Shaping a minibinder against a transposase helix-turn-helix protein

We start with an 83-residue minibinder that lays two helices against its target, a putative transposase helix-turn-helix domain-containing protein from Actinomycetes. Every structure and binding outcome here is computed, and none is measured.

The target: MRTAYKVRVYPTAEQAAVLNRTFGCVRLVWNTVLAWRQARYRVEGVTTSYAQTDRYLTELKRDGGHDFLYEVSSVPLQQTLRHQHTAFVKDPQPAPSGA

The starting design: MSRKEVLEKGIEETKEKKDVVFEEISIIDDAIDEVDEKKESGEMSDEVADITFDTLFDIRMKLIDKQFDLLMILIILEYMLKN

The binder's second helix supplies most of the nonpolar contact. Its I64, F68 and L71 lie around target W30 and H83, while I76, Y79 and M80 cover target F23, L19 and P11. From the first helix, D30 and D33 form salt bridges with target K90. This is our first working design, and each mutant is built on and compared with the current one.

F68I+M80E scores far below the starting design. Binder F68 had rested on target V26, R27 and W30, and M80 on target P11 and Q15. The mutant cannot be placed reliably, and we cannot separate the lost ring from the added charge.

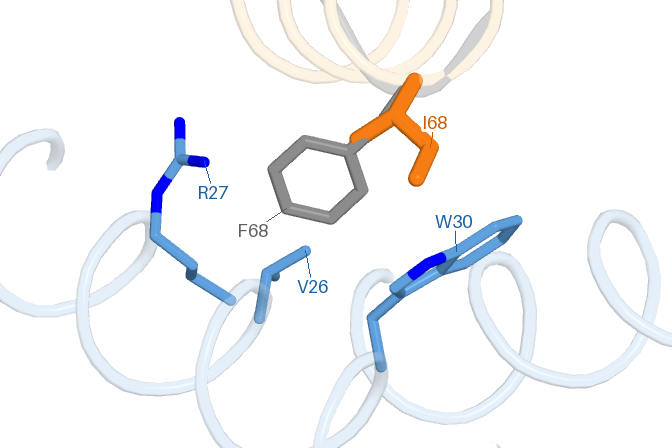
F68I laid onto the earlier pose, with the old side chain gray, the new one orange and target V26, R27 and W30 blue. Each close-up shows one of several predicted models, with close polar atoms joined by dashes; the text goes by what most predictions agree on, which may be fewer bonds.

I64M+I76F gives a large predicted gain and becomes the working design. Flexible M64 keeps target W30 and trades F88 for L34 and A87, while the larger F76 reaches beyond target F23 to P11 and L19. The binder shifts, losing its hydrogen bond to target H83 but making polar links to Q38, Y41 and R42. Broader nonpolar coverage may help, though neither change can take sole credit.

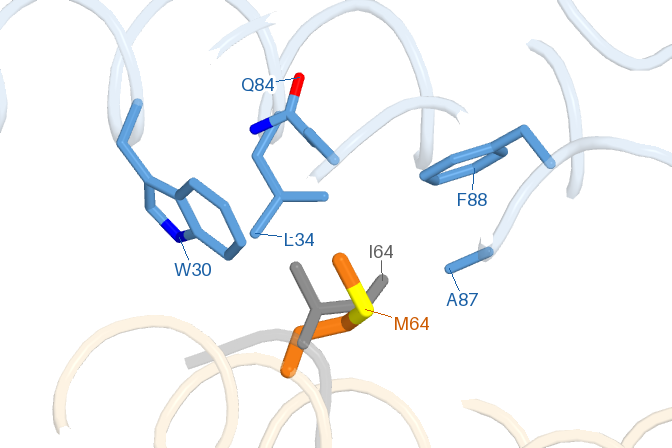
I64M, with the old binder laid onto the new pose, beside target W30, L34, Q84, A87 and F88.

Y79I is a poorer predicted binder. Tyrosine spans target Q15, V18 and L19, whereas isoleucine reaches only L19, and binder F76 also loses target P11. This patch seems to suit a broad ring.

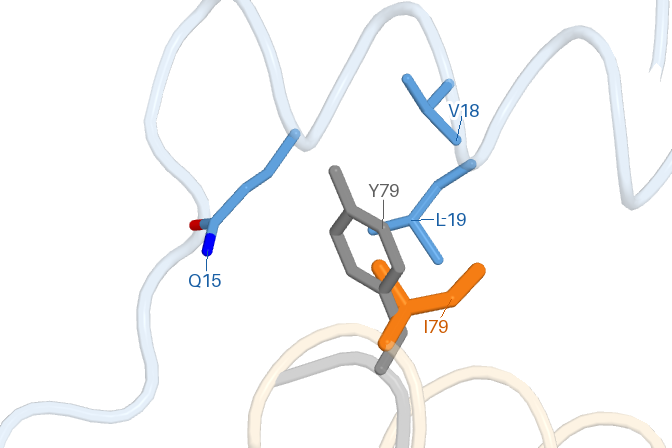
Y79I beside target Q15, V18 and L19.

With M64S, the modelled interface deteriorates sharply. Serine touches target F88 in place of W30, L34 and A87, and the shifted binder loses its polar links to target Q38, Y41 and R42. A small hydroxyl side chain probably suits these nonpolar neighbours badly.

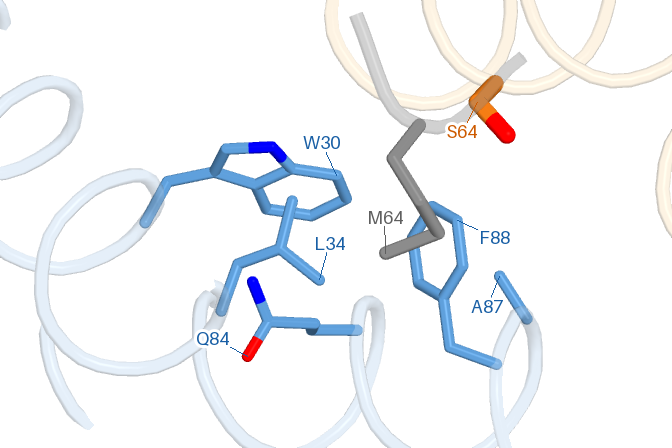
M64S among target W30, L34, Q84, A87 and F88.

F76M scores about level with the working design, so we keep F76. Methionine loses target P11 and only grazes L19 and F23. Binder V6 and I75 pick up target V9 and P76, respectively, which may compensate.

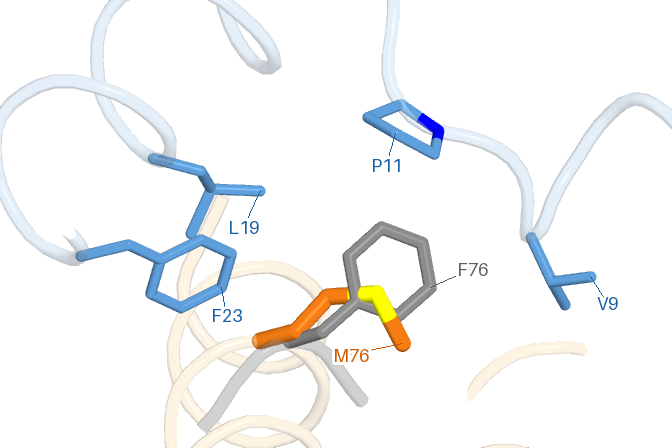
F76M near target V9, P11, L19 and F23.

R60A+F76L brings a large predicted loss. Binder R60 had leaned on target Y41 and hydrogen-bonded to the A87 backbone, but alanine finds no lasting contact. Leucine at 76 retains only target L19. Since that position tolerates methionine, I suspect the missing arginine, although this pair cannot prove it.

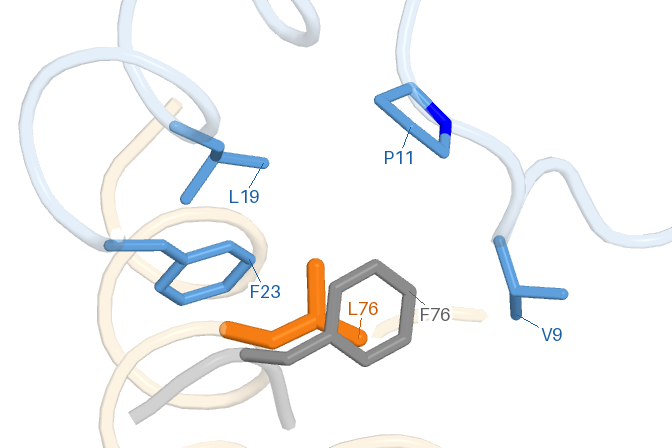
F76L near target V9, P11, L19 and F23.

M64A+F68L leaves predicted binding essentially unchanged and is not carried forward. Alanine, like serine, touches only target F88, while leucine keeps target R27 and W30 but loses V26. The binder shifts, exchanging polar links around target Y41 for new contacts with K90. Apparently a long side chain at 64 is dispensable in this combination.

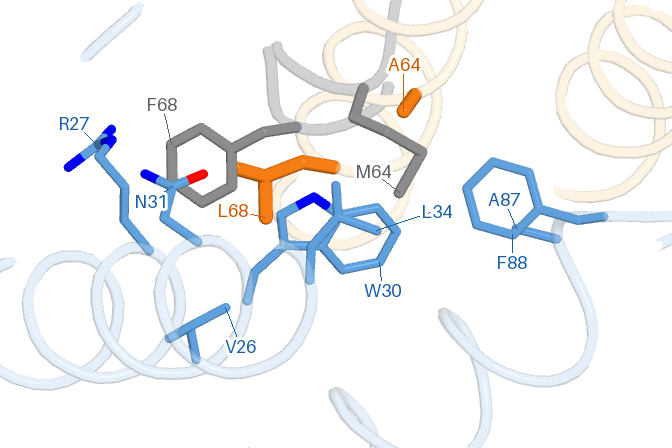
M64A+F68L with target V26, R27, W30, N31, L34, A87 and F88.

D29F+R60Y scores below the working design. Phenylalanine lies against target Y41, where aspartate had made a hydrogen bond. Tyrosine gives up arginine's bond to the target A87 backbone and merely brushes L34, Q38 and F88. The rings seem not to repay the polar contacts they cost.

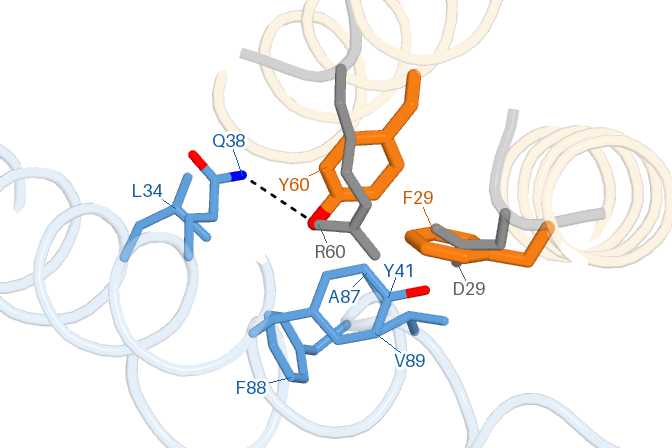
D29F+R60Y with target L34, Q38, Y41, A87, F88 and V89.

The modelled interface improves with K18E+Q67S, and both changes join the working design. Glutamate keeps lysine's contact with target H83 and adds a hydrogen bond. Position 67 leaves target W30 and also bonds to H83, through both side chain and backbone. Histidine can donate and accept hydrogen bonds, so these partners plausibly outweigh the polar links lost at target Q38, Y41 and R42.

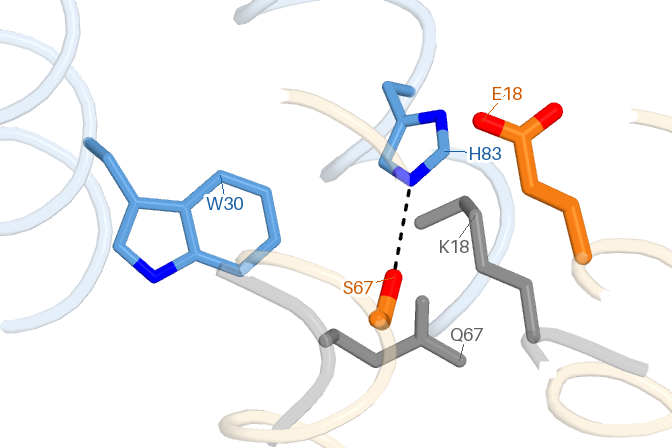
K18E+Q67S beside target W30 and H83.

L71I+E78D is a far poorer predicted binder, with no dependable placement on the target. Binder L71 had nestled among target W30, Q79, T80 and H83, and E78 had hydrogen-bonded to target Q79. Both changes look conservative, yet moving a branch or shortening an acid could spoil a close fit.

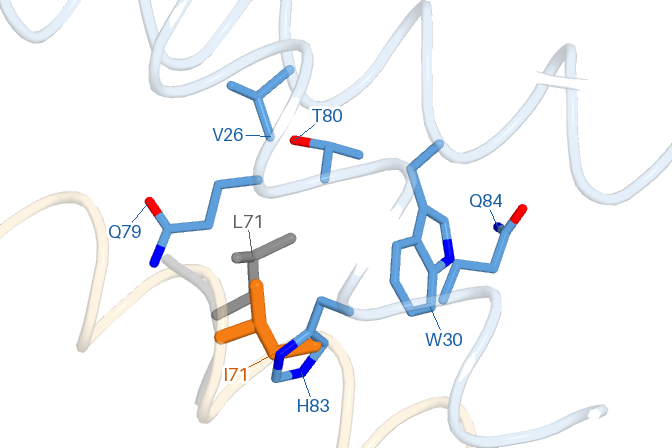
L71I laid onto the earlier pose, with target V26, W30, Q79, T80, H83 and Q84.

For L71Q+M80R, the predicted loss is large, and no convincing complex emerges. An amide replaces the leucine beside target W30, and a charge replaces the methionine against target V9, P11 and Q15. Either could be costly to shield from water.

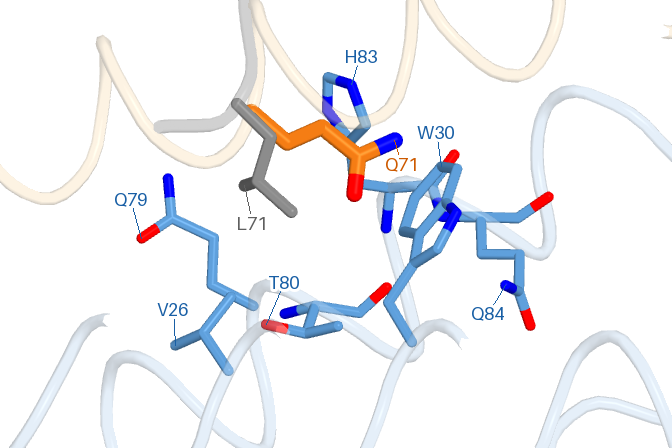
L71Q laid onto the earlier pose, with target V26, W30, Q79, T80, H83 and Q84.

E18K+E78R scores about the same as the working design, which stays. Lysine still touches target H83 without the hydrogen bond, and arginine only skims target Q79. Neither glutamate's bond appears essential, hinting that Q67S mattered in the earlier gain and L71I in the earlier loss.

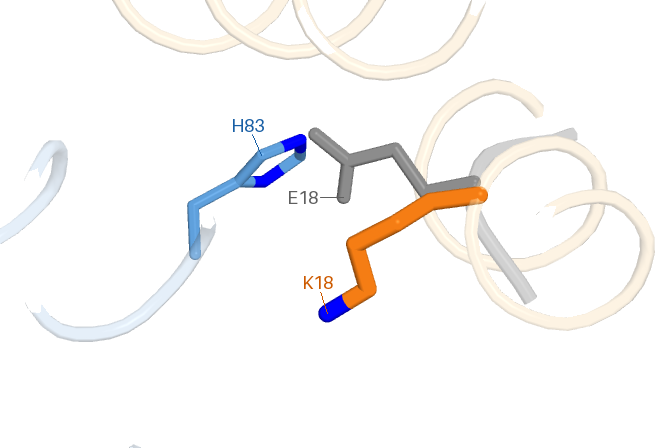
E18K beside target H83.

With L71R+F76M, the modelled interface deteriorates. Arginine retains only target H83 from leucine's pocket, and methionine has no stable partner. The binder's first helix loses contacts with target H83 and gains them at Y41. Because F76M alone was neutral earlier, the charge at 71 is the likelier cause.

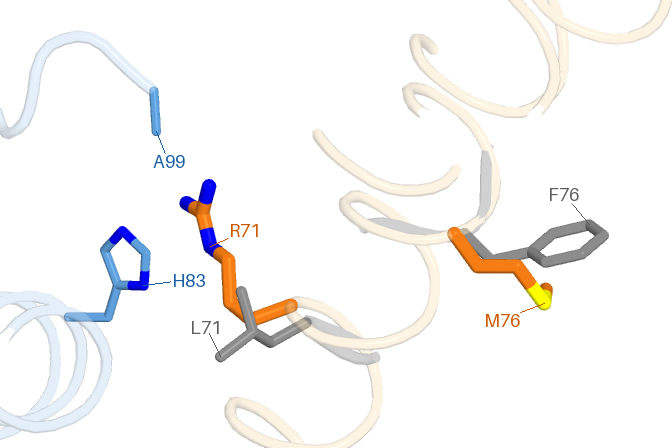
L71R+F76M, with the old binder laid onto the new pose, and target H83 and A99.

L71H+M80Y scores far below the working design. Histidine hydrogen-bonds to target H83 but loses W30, Q79 and T80, while tyrosine fails to hold methionine's patch around target P11. The pose moves, and binder I75, F76 and E78 shed contacts too, suggesting that this end of the helix sits less well.

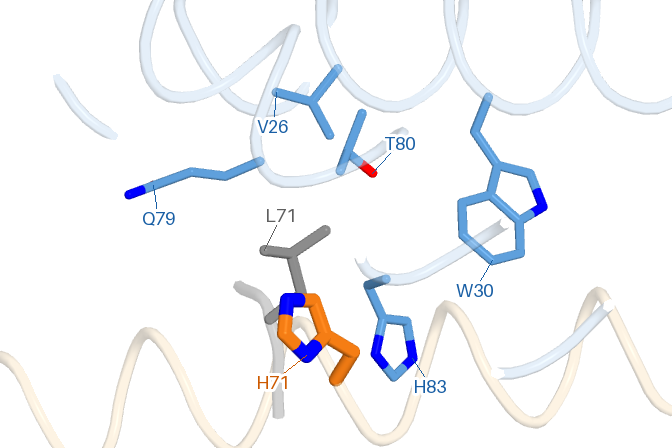
L71H among target V26, W30, Q79, T80 and H83.

F68K produces a large predicted loss and leaves the binding position unresolved. A charged, flexible chain is probably a poor substitute for a ring against target V26, R27 and W30. Leucine was tolerated alongside M64A, so nonpolar character and shape may matter more than aromaticity.

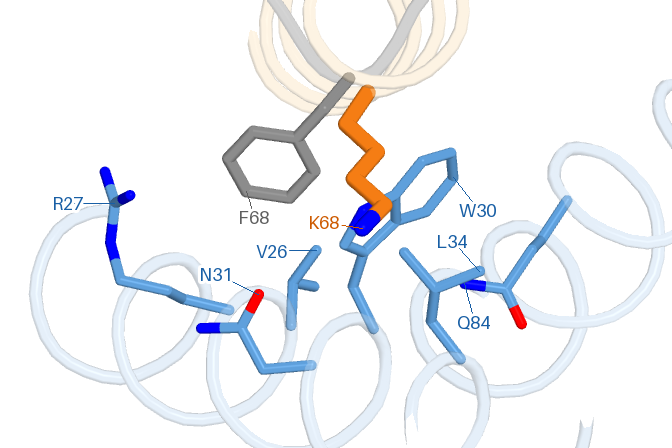
F68K laid onto the earlier pose, with target V26, R27, W30, N31, L34 and Q84.

L71H alone is a poorer predicted binder. Histidine keeps target Q79, T80 and H83, even hydrogen-bonding to T80, but loses W30. The pose shifts, and binder E78 loses its bond to target Q79. A new polar contact seemingly cannot replace leucine's fit. The steeper loss with L71H+M80Y suggests that M80Y added harm there.

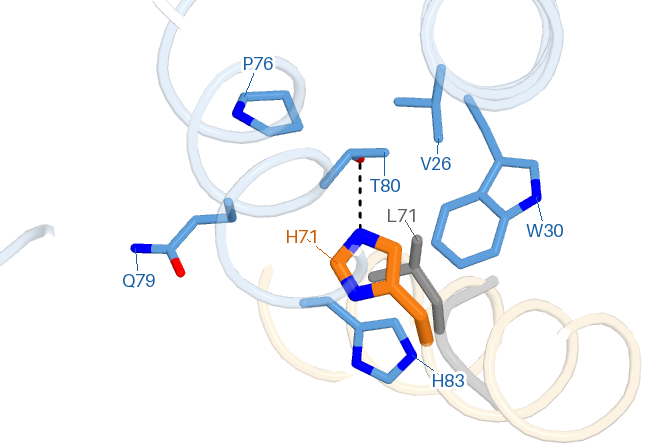
L71H among target V26, W30, P76, Q79, T80 and H83.

R60K scores above the working design and is kept. Lysine preserves the positive charge, moves the hydrogen bond from the backbone of target A87 to that of F88, and also rests against F88. Binder F53 gains target Y41 and R42, and D29 gains target K90, although F22 leaves target H83. The slimmer side chain may let this region settle closer.

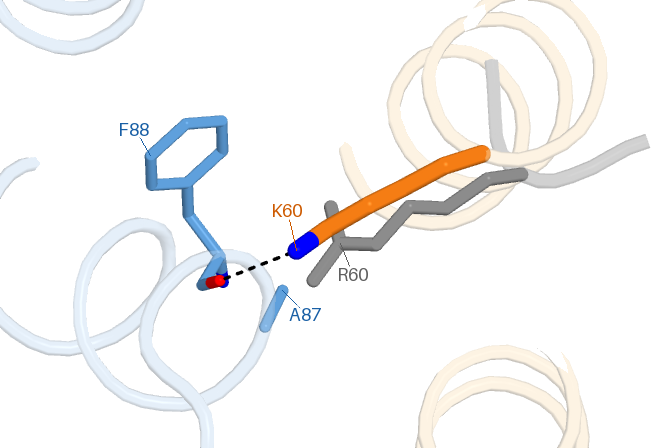
R60K beside target A87 and F88.

The best design of the series therefore carries K18E+R60K+I64M+Q67S+I76F. It is a far better predicted binder than the start, with a confidently modelled interface.

Its sequence: MSRKEVLEKGIEETKEKEDVVFEEISIIDDAIDEVDEKKESGEMSDEVADITFDTLFDIKMKLMDKSFDLLMILIFLEYMLKN

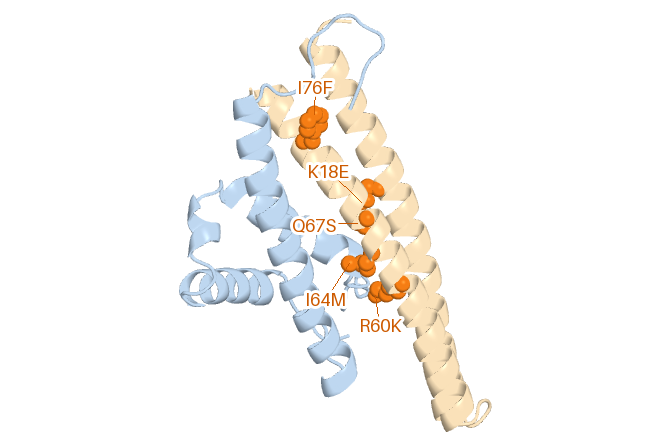
The final complex, with the target pale blue, the binder pale orange and side chains that differ from the start as orange spheres.

So what does this target want? The predictions favor a nonpolar face along the binder's second helix, with M64, F68 and L71 around target W30. Leucine at 71 looks especially hard to replace, since every mutant lacking it scores lower. Farther along, they favor binder Y79 across target Q15, V18 and L19, M80 by target P11, and phenylalanine or methionine at 76.

Around that core, they favor lysine at binder position 60 reaching the target backbone, and hydrogen bonding to target H83 from binder S67, with E18 seemingly optional. Binder D30 and D33 pair with target K90, though neither is varied here. The predictions argue against serine at 64, lysine at 68, polar or charged residues at 71 and isoleucine at 79. With less certainty, because those changes come in pairs, they also discourage removing the basic residue at 60 or replacing methionine at 80.